# A nanobody against a DUF6922 domain

The starting design is a nanobody that rests its CDR2 and CDR3 loops and part of its framework on a helical face of a DUF6922 domain-containing protein from Bacteroidota. Residues are numbered sequentially along each chain, without an antibody scheme.

Target: MARDQIKSNSIHISDLSKHLFWDVDSTSIDFEKNKRLIIHRVMDYGLFIDWKILIKLYGIEEIAKIAIQIIDLDKRSASLISLLSGIPKDQFKCYTTPPLMPQHWSF

Starting nanobody: QVQLQESGGGLVQAGGSLRLSCAASGSSFSFDAMGWYRQAPGKQREFVAISLDDIPLYAGSVKGRFTISRDNAKNTVYLQMNSLEPEDTAVYYCNVFRGFTGYWGQGTQVTVSA

This is the structural model for those sequences.
């Protein structure tokens, strides 16, 4: 009874667009355990409403900590996170990671 | 072309208050996000606050002291700055987004004297 009044307003995974989780049952997604997956999918495929939910859920500081490590993050999304967080673009791996080296070096 | 006009900056004593305004003109469309960044001399520009539609976000250093609001009918964003300290001295820049396209103002100086 009292617990329901206090915590029933929490963000649920069903608040995010369904297209983000095409390959899993969305009810099995854990916001803390799957944080990197959720952030990456919203950044790559999310609608603006999904971005708003994500920022409410994690905060821009935590999103940026994850996003700077994602090598294949969409660069337009990285630019927006850079702006919102104040972290310079040159700290994002998607900007600083060189293209793959030619395969003939590796056999 | 979108133009951003900031106002409300100035000189204030520590503990005082200022209210910044930024009006967007030159287009008839509304913005998804409107916010404020600041740059002190010799420092990198830092995030202050942004309003994503009706969801306000604040830098940790200004939470509880600054309040962002917006008037969508006027395409205007406001920053109410209370309990100002000398460390808040900076040029404050308005920043707005439509989708992923961002626009910047020229900046307004805020100076907080001891």
């Amino acid at each position: 009874m009292a617990r329901d009044q206090i915590k029933s307003n929490s963000i649920h995974i069903s608040d995010l667009s369904k297209h983000l989780f095409w390959d899993v049952d969305s009810t099995s997604i854990d916001f803390e355990k799957n944080k990197r997956l959720i952030i990456h999918r919203v950044m790559d495929y999310g609608l603006f409403i999904d971005w708003k939910i994500l920022i409410k859920l994690y905060g821009i500081e935590e999103i940026a900590k994850i996003a700077i490590q994602i090598i294949d993050l969409d660069k337009r999304s990285a630019s927006l996170i850079s702006l919102l967080s104040g972290i310079p673009k040159d700290q994002f791996k998607c900007y600083t990671t060189p293209p793959l080296m030619p395969q003939h070096w590796s056999f | 072309q979108v133009q951003l006009q900031e106002s409300g900056g100035g000189l204030v004593q520590a503990g005082g208050s200022l209210r910044l305004s930024c009006a967007a003109s030159g287009s008839s469309f509304s913005f998804d996000a409107m916010g404020w960044y600041r740059q002190a001399p010799g420092k990198q520009r830092e995030f202050v606050a942004i309003s994503l539609d009706d969801i306000p976000l604040y830098a940790g250093s200004v939470k509880g002291r600054f309040t962002i609001s917006r008037d969508n009918a006027k395409n205007t964003v406001y920053l109410q700055m209370n309990s100002l300290e000398p460390e808040d001295t900076a040029v404050y820049y308005c920043n707005v987004f439509r989708g992923f396209t961002g626009y910047w103002g020229q900046g307004t100086q805020v100076t907080v004297s001891a």

The nanobody's Leu52 and Leu57, in CDR2, lie against target Ile55, while its Asp53 forms a salt bridge with target Lys52. In CDR3, Phe97 and Phe100 meet target Leu80, and Phe100 also reaches target Trp51. Binder Tyr37, Phe47, Ile50 and Trp104 together cover the target's Leu83 and Leu84, and Asp32 in CDR1 touches target Phe48.

All structures and binding outcomes here are a computer model's predictions, not measurements. Each mutant is built on, and compared with, the best design so far, called the reference. Replacements are always in the binder.

## CDR2 and the target's helical face

Leu52→Phe comes out about level with the starting design in the prediction. The leucine touches target Ile55, whereas the larger ring spreads across Phe48, Trp51, Lys52, Ile55 and Leu84. The pose shifts, and binder Asp54 gains a salt bridge with target Lys52. The contacts do not explain why this broader footprint brings no gain. The reference keeps its leucine.

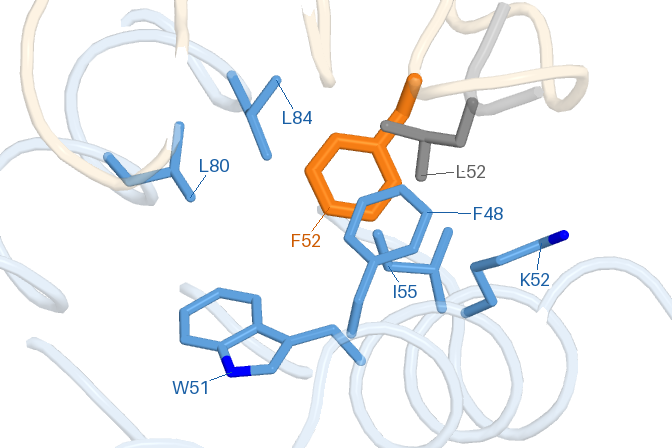
Leu52→Phe near target Phe48, Trp51, Lys52, Ile55 and Leu84, with the old side chain in gray, the new one in orange and target residues in blue. Here and below, any dashes link polar atoms that lie close in one sampled model; the text follows the consensus of the predictions, so the two can differ.

Leu57→Asp comes out far ahead in the prediction. This CDR2 position gives up its contact with target Ile55 to sit against the loop residue Gly59 and hydrogen-bond to the backbone of target Ile60. As the binder shifts, its Phe47, Ile50 and Leu52 reach target Ser85, Ile60 and Lys56, respectively. A short polar side chain can use exposed backbone as leucine cannot, which may anchor the new pose. This mutant becomes the reference.

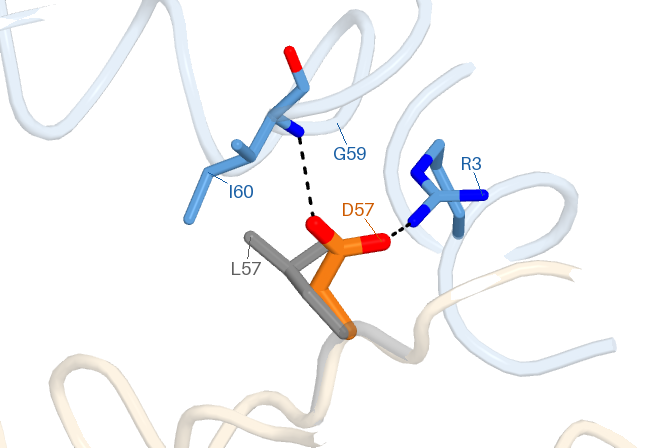
Leu57→Asp beside target Gly59 and Ile60, with the old binder laid onto the new pose.

Leu52→Phe, now made alongside Asp57, is ahead in the prediction. The leucine lies along target Lys52, Ile55 and Lys56; the ring leaves Lys56 and adds Phe48, Trp51 and Leu84, a hydrophobic patch well suited to an aromatic group. The pose moves, and binder Asp54 pairs with target Lys52 while binder Asp32 loses its bridge to that lysine. The ring touches the same residues as on its earlier showing, so its benefit seems to depend on what occupies position 57. Phe52 is carried forward.

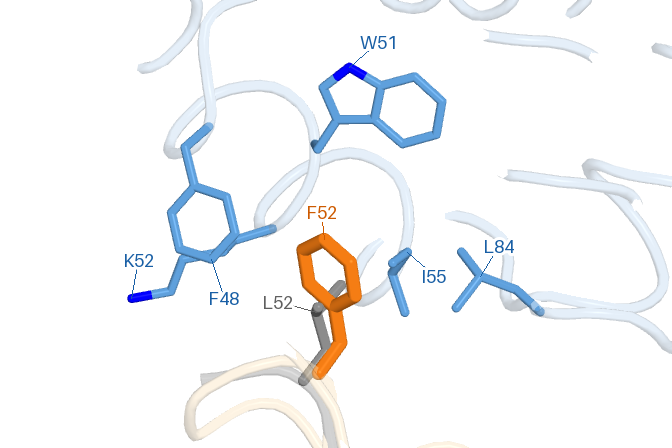
Leu52→Phe among target Phe48, Trp51, Lys52, Ile55 and Leu84, with the old binder laid onto the new pose.

Tyr58→Lys, also in CDR2, falls far behind in the prediction. The tyrosine only grazes target Glu61, while the lysine forms a salt bridge with it and touches Ser85. However, the pose shifts: binder Tyr37 loses its packing and backbone hydrogen bond with target Leu84, and binder Phe47 leaves target Ile60. The new charge pair probably cannot repay those framework losses. Tyr58 stays.

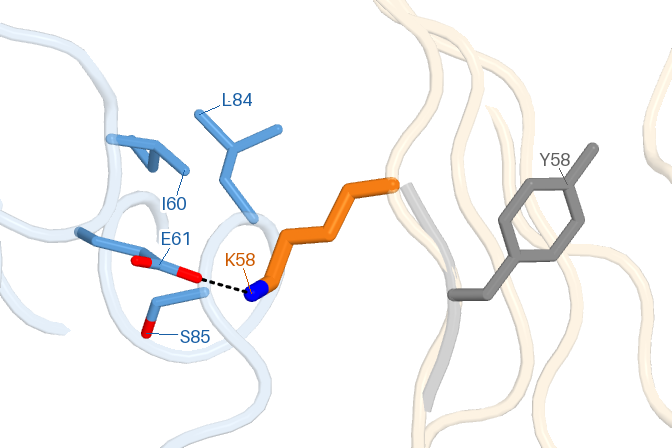
Tyr58→Lys near target Ile60, Glu61, Leu84 and Ser85, with the old binder laid onto the new pose.

With Asp54→Ala, predicted binding ends up well behind the reference. The CDR2 aspartate forms a salt bridge with target Lys52, and alanine makes no stable contact with the target. Losing the negative charge beside that lysine is the likely cost, and Asp54 is retained.

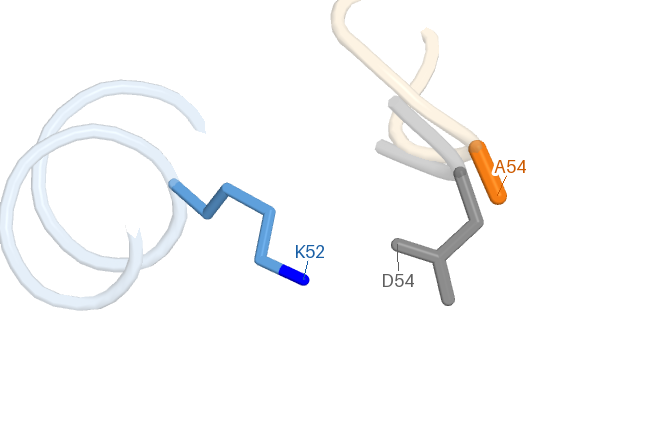
Asp54→Ala beside target Lys52.

## Around the edges of the hydrophobic patch

Asp57→Ser roughly ties with the reference in the prediction. Serine keeps the hydrogen bond to the backbone of target Ile60 and rests on that residue instead of Gly59; binder Ile50 also reaches it. This suggests that the backbone bond matters more than the charge. The reference keeps Asp57.

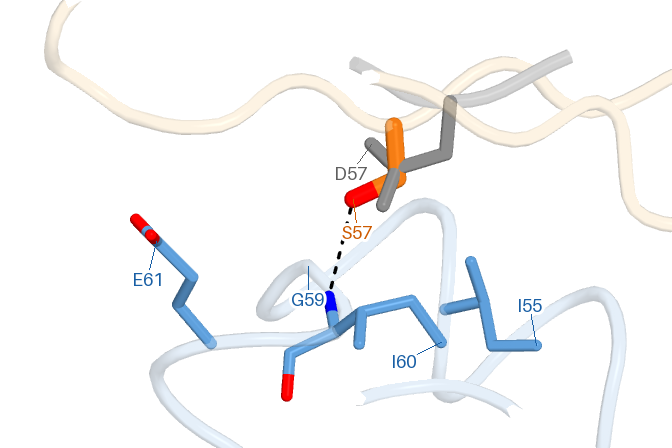
Asp57→Ser near target Ile55, Gly59, Ile60 and Glu61.

Phe100→Leu, in CDR3, makes no real difference to the prediction. Both side chains lie against target Arg76 and Leu80, so an aliphatic group appears to serve as well as a ring. Phe100 remains.

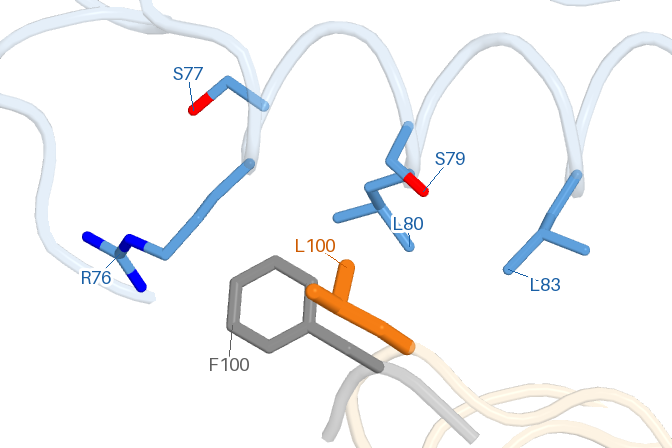
Phe100→Leu near target Arg76, Leu80 and Leu83.

Asp57→Thr lands far behind in the prediction. Threonine has a hydroxyl like serine's, yet it merely brushes target Ile60 and Glu61 and lacks aspartate's backbone bond. The pose shifts, taking binder Tyr37 off target Leu84 and binder Phe47 off target Ile60. The branched side chain may be unable to bring its hydroxyl into place, and the replacement is dropped.

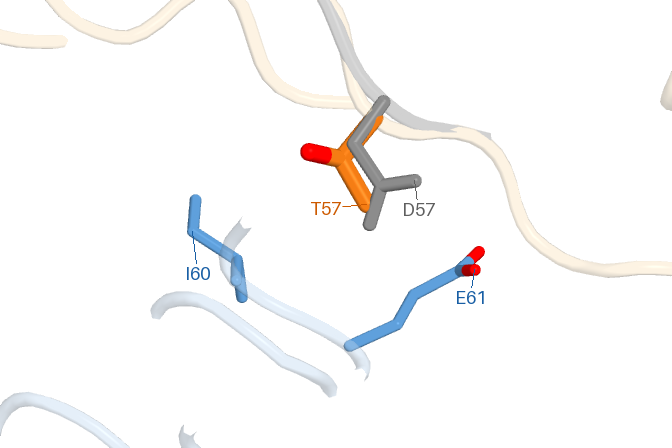
Asp57→Thr near target Ile60 and Glu61, with the old binder laid onto the new pose.

The prediction puts Phe52→Tyr a long way behind. Phenylalanine nestles among target Phe48, Trp51, Lys52, Ile55 and Leu84, but with tyrosine the model finds no reliable binding arrangement, so its contacts cannot be read. Plausibly, a mostly nonpolar site that accepts leucine or phenylalanine has no room or partner for a hydroxyl. Phe52 stays.

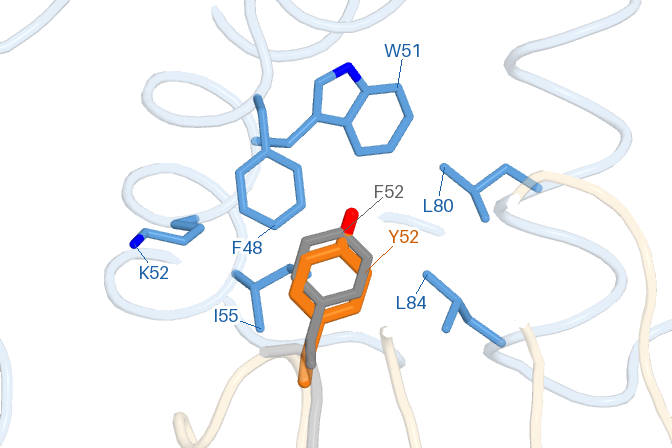
Phe52→Tyr with target Phe48, Trp51, Lys52, Ile55 and Leu84.

Asp57→Asn trails by a wide margin in the prediction. Asparagine touches target Ile60, but its hydrogen bond goes to the backbone of Leu84 instead. Binder Tyr37 loses its own bond and packing there, and binder Phe47 leaves target Ile60. Though similar in size to aspartate, the amide can donate hydrogen bonds, which may draw it to a different partner at the framework's expense. It is not kept.

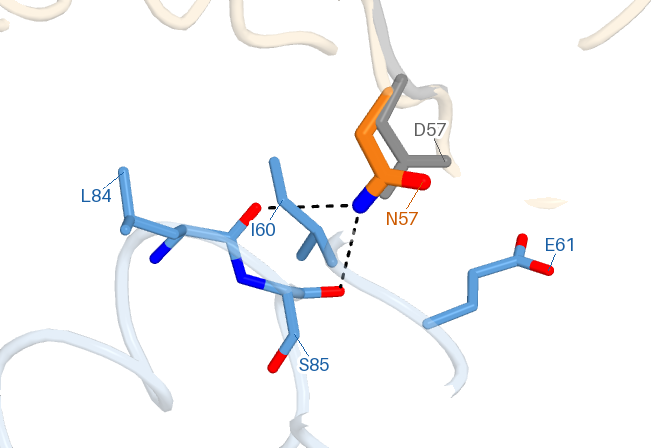
Asp57→Asn near target Ile60, Glu61, Leu84 and Ser85.

Asp53→Asn also comes out far behind in the prediction. Either side chain at this CDR2 position lies against target Phe48 and Lys52, but only aspartate forms a salt bridge with the lysine. With the packing preserved, charge is the likeliest explanation. The reference retains Asp53.

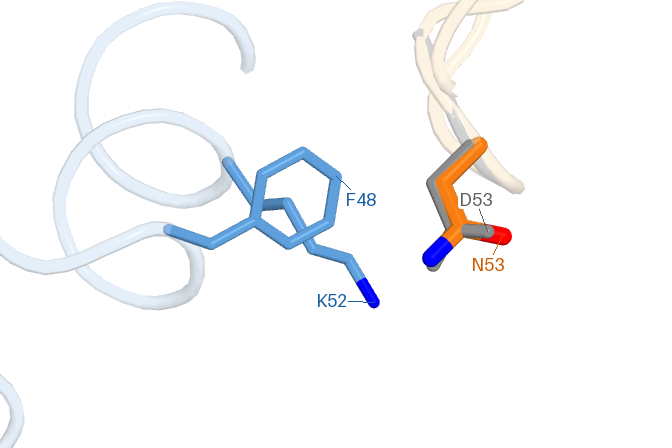
Asp53→Asn beside target Phe48 and Lys52.

Asp54→Gly leaves the mutant well behind in the prediction. Like alanine, glycine gives up the bridge to target Lys52 and finds no lasting contact. Binder Phe52 also loses target Trp51 and binder Phe47 loses target Glu61, although binder Gln44 picks up target Pro88. Added flexibility might contribute, but the missing charge is what both replacements share. Asp54 stays.

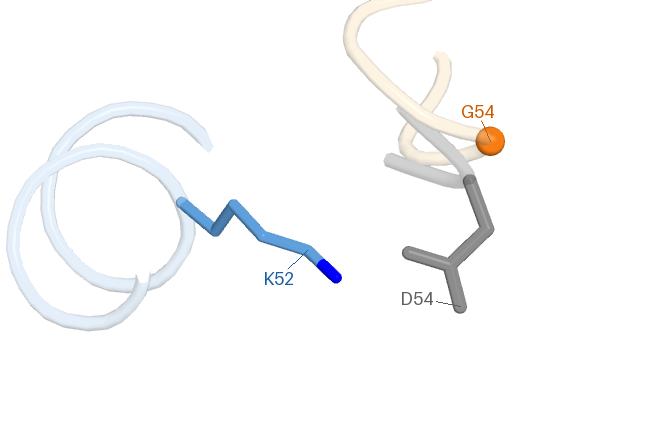
Asp54→Gly beside target Lys52.

For Asp57→His, the prediction is far behind the reference. The ring touches target Ile60 without aspartate's bond to its backbone. In the shifted pose, binder Tyr37 loses its hydrogen bond to target Leu84, binder Phe47 leaves Glu61, and binder Asp53 leaves Phe48. Histidine may be too bulky for this spot, and Asp57 remains.

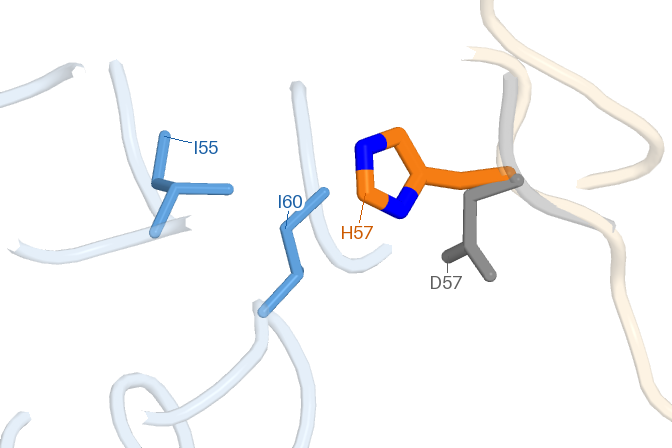
Asp57→His near target Ile55 and Ile60, with the old binder laid onto the new pose.

## CDR3 and the target's leucines

Phe97→Val comes out ahead in the prediction. The phenylalanine lies on target Leu80 and Leu84, while the smaller valine sits against Leu83. A compact hydrophobic group may fit this stretch of helix more comfortably, though the contacts alone do not establish why. This mutant becomes the reference.

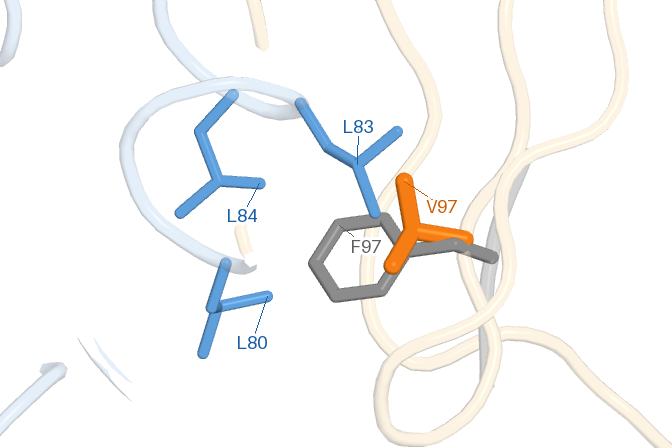
Phe97→Val near target Leu80, Leu83 and Leu84.

Gly102→Arg drops far behind in the prediction. Glycine scarcely reaches target Leu83, whereas arginine packs against it and hydrogen-bonds to its backbone. Elsewhere, binder Ile50 gains target Ile60, but binder Phe47 loses target Glu61, and binder Gly60 loses its backbone hydrogen bond to that glutamate. These losses may outweigh the local gain, or the loop may need glycine's flexibility. Gly102 is kept.

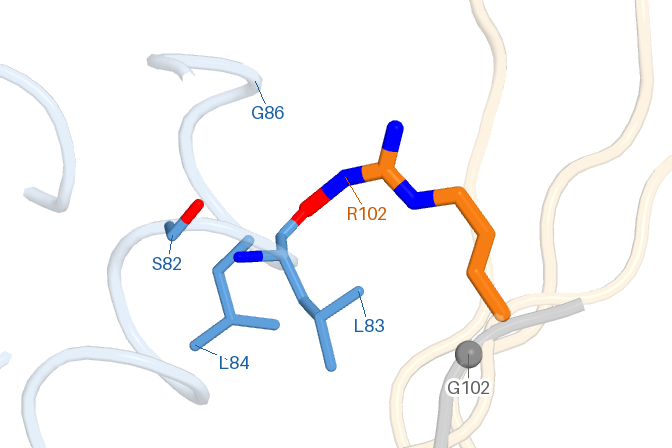
Gly102→Arg near target Ser82, Leu83, Leu84 and Gly86.

Phe100→Val is about even with the reference in the prediction. Valine keeps the contact with target Arg76 but no longer reaches Leu80, and binder Asp57 gains packing on target Ile60. Together with the leucine result, this suggests that size matters little here among hydrophobic side chains. The reference is unchanged.

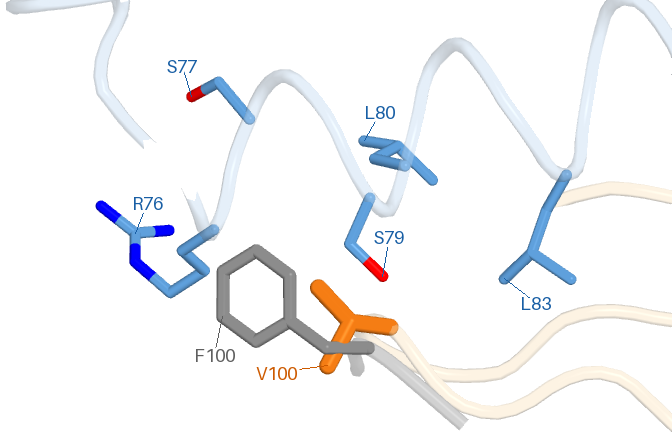
Phe100→Val near target Arg76, Leu80 and Leu83.

## The whole interface

The best design overall is Leu52→Phe/Leu57→Asp/Phe97→Val. It comes out far ahead of the starting nanobody in the prediction, with a confidently modelled interface.

Final nanobody: QVQLQESGGGLVQAGGSLRLSCAASGSSFSFDAMGWYRQAPGKQREFVAISFDDIPDYAGSVKGRFTISRDNAKNTVYLQMNSLEPEDTAVYYCNVVRGFTGYWGQGTQVTVSA

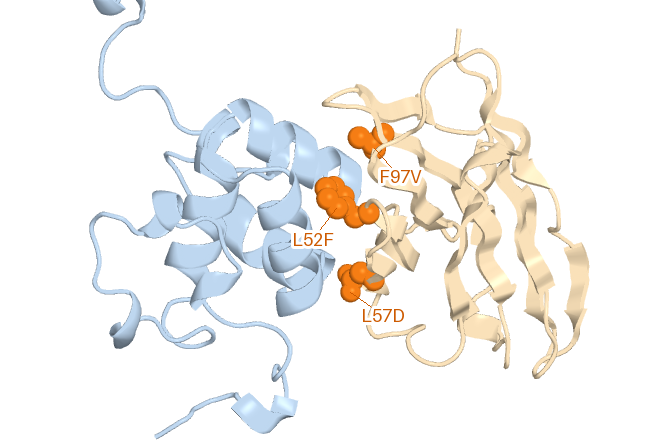
The final complex, with the target in pale blue, the binder in pale orange and the side chains that differ from the start as orange spheres.

The predictions favor an interface built around CDR2. Binder position 57 does best with aspartate or serine, which hydrogen-bond to the backbone of target Ile60; leucine, threonine, asparagine and histidine all fare much worse. With Asp57 in place, position 52 prefers phenylalanine, without tyrosine's hydroxyl, against the patch formed by target Phe48, Trp51, Ile55 and Leu84. Binder positions 53 and 54 should both keep their negative charge facing target Lys52.

In CDR3, the model prefers valine to phenylalanine at position 97, beside target Leu83, and accepts phenylalanine, leucine or valine at position 100. It also favors leaving the framework contacts intact, with binder Tyr37 on target Leu84 and binder Phe47 on target Ile60 and Glu61. Long, positively charged side chains at binder positions 58 and 102 are best avoided: each makes new contacts of its own, but disturbs that framework support and lowers predicted binding.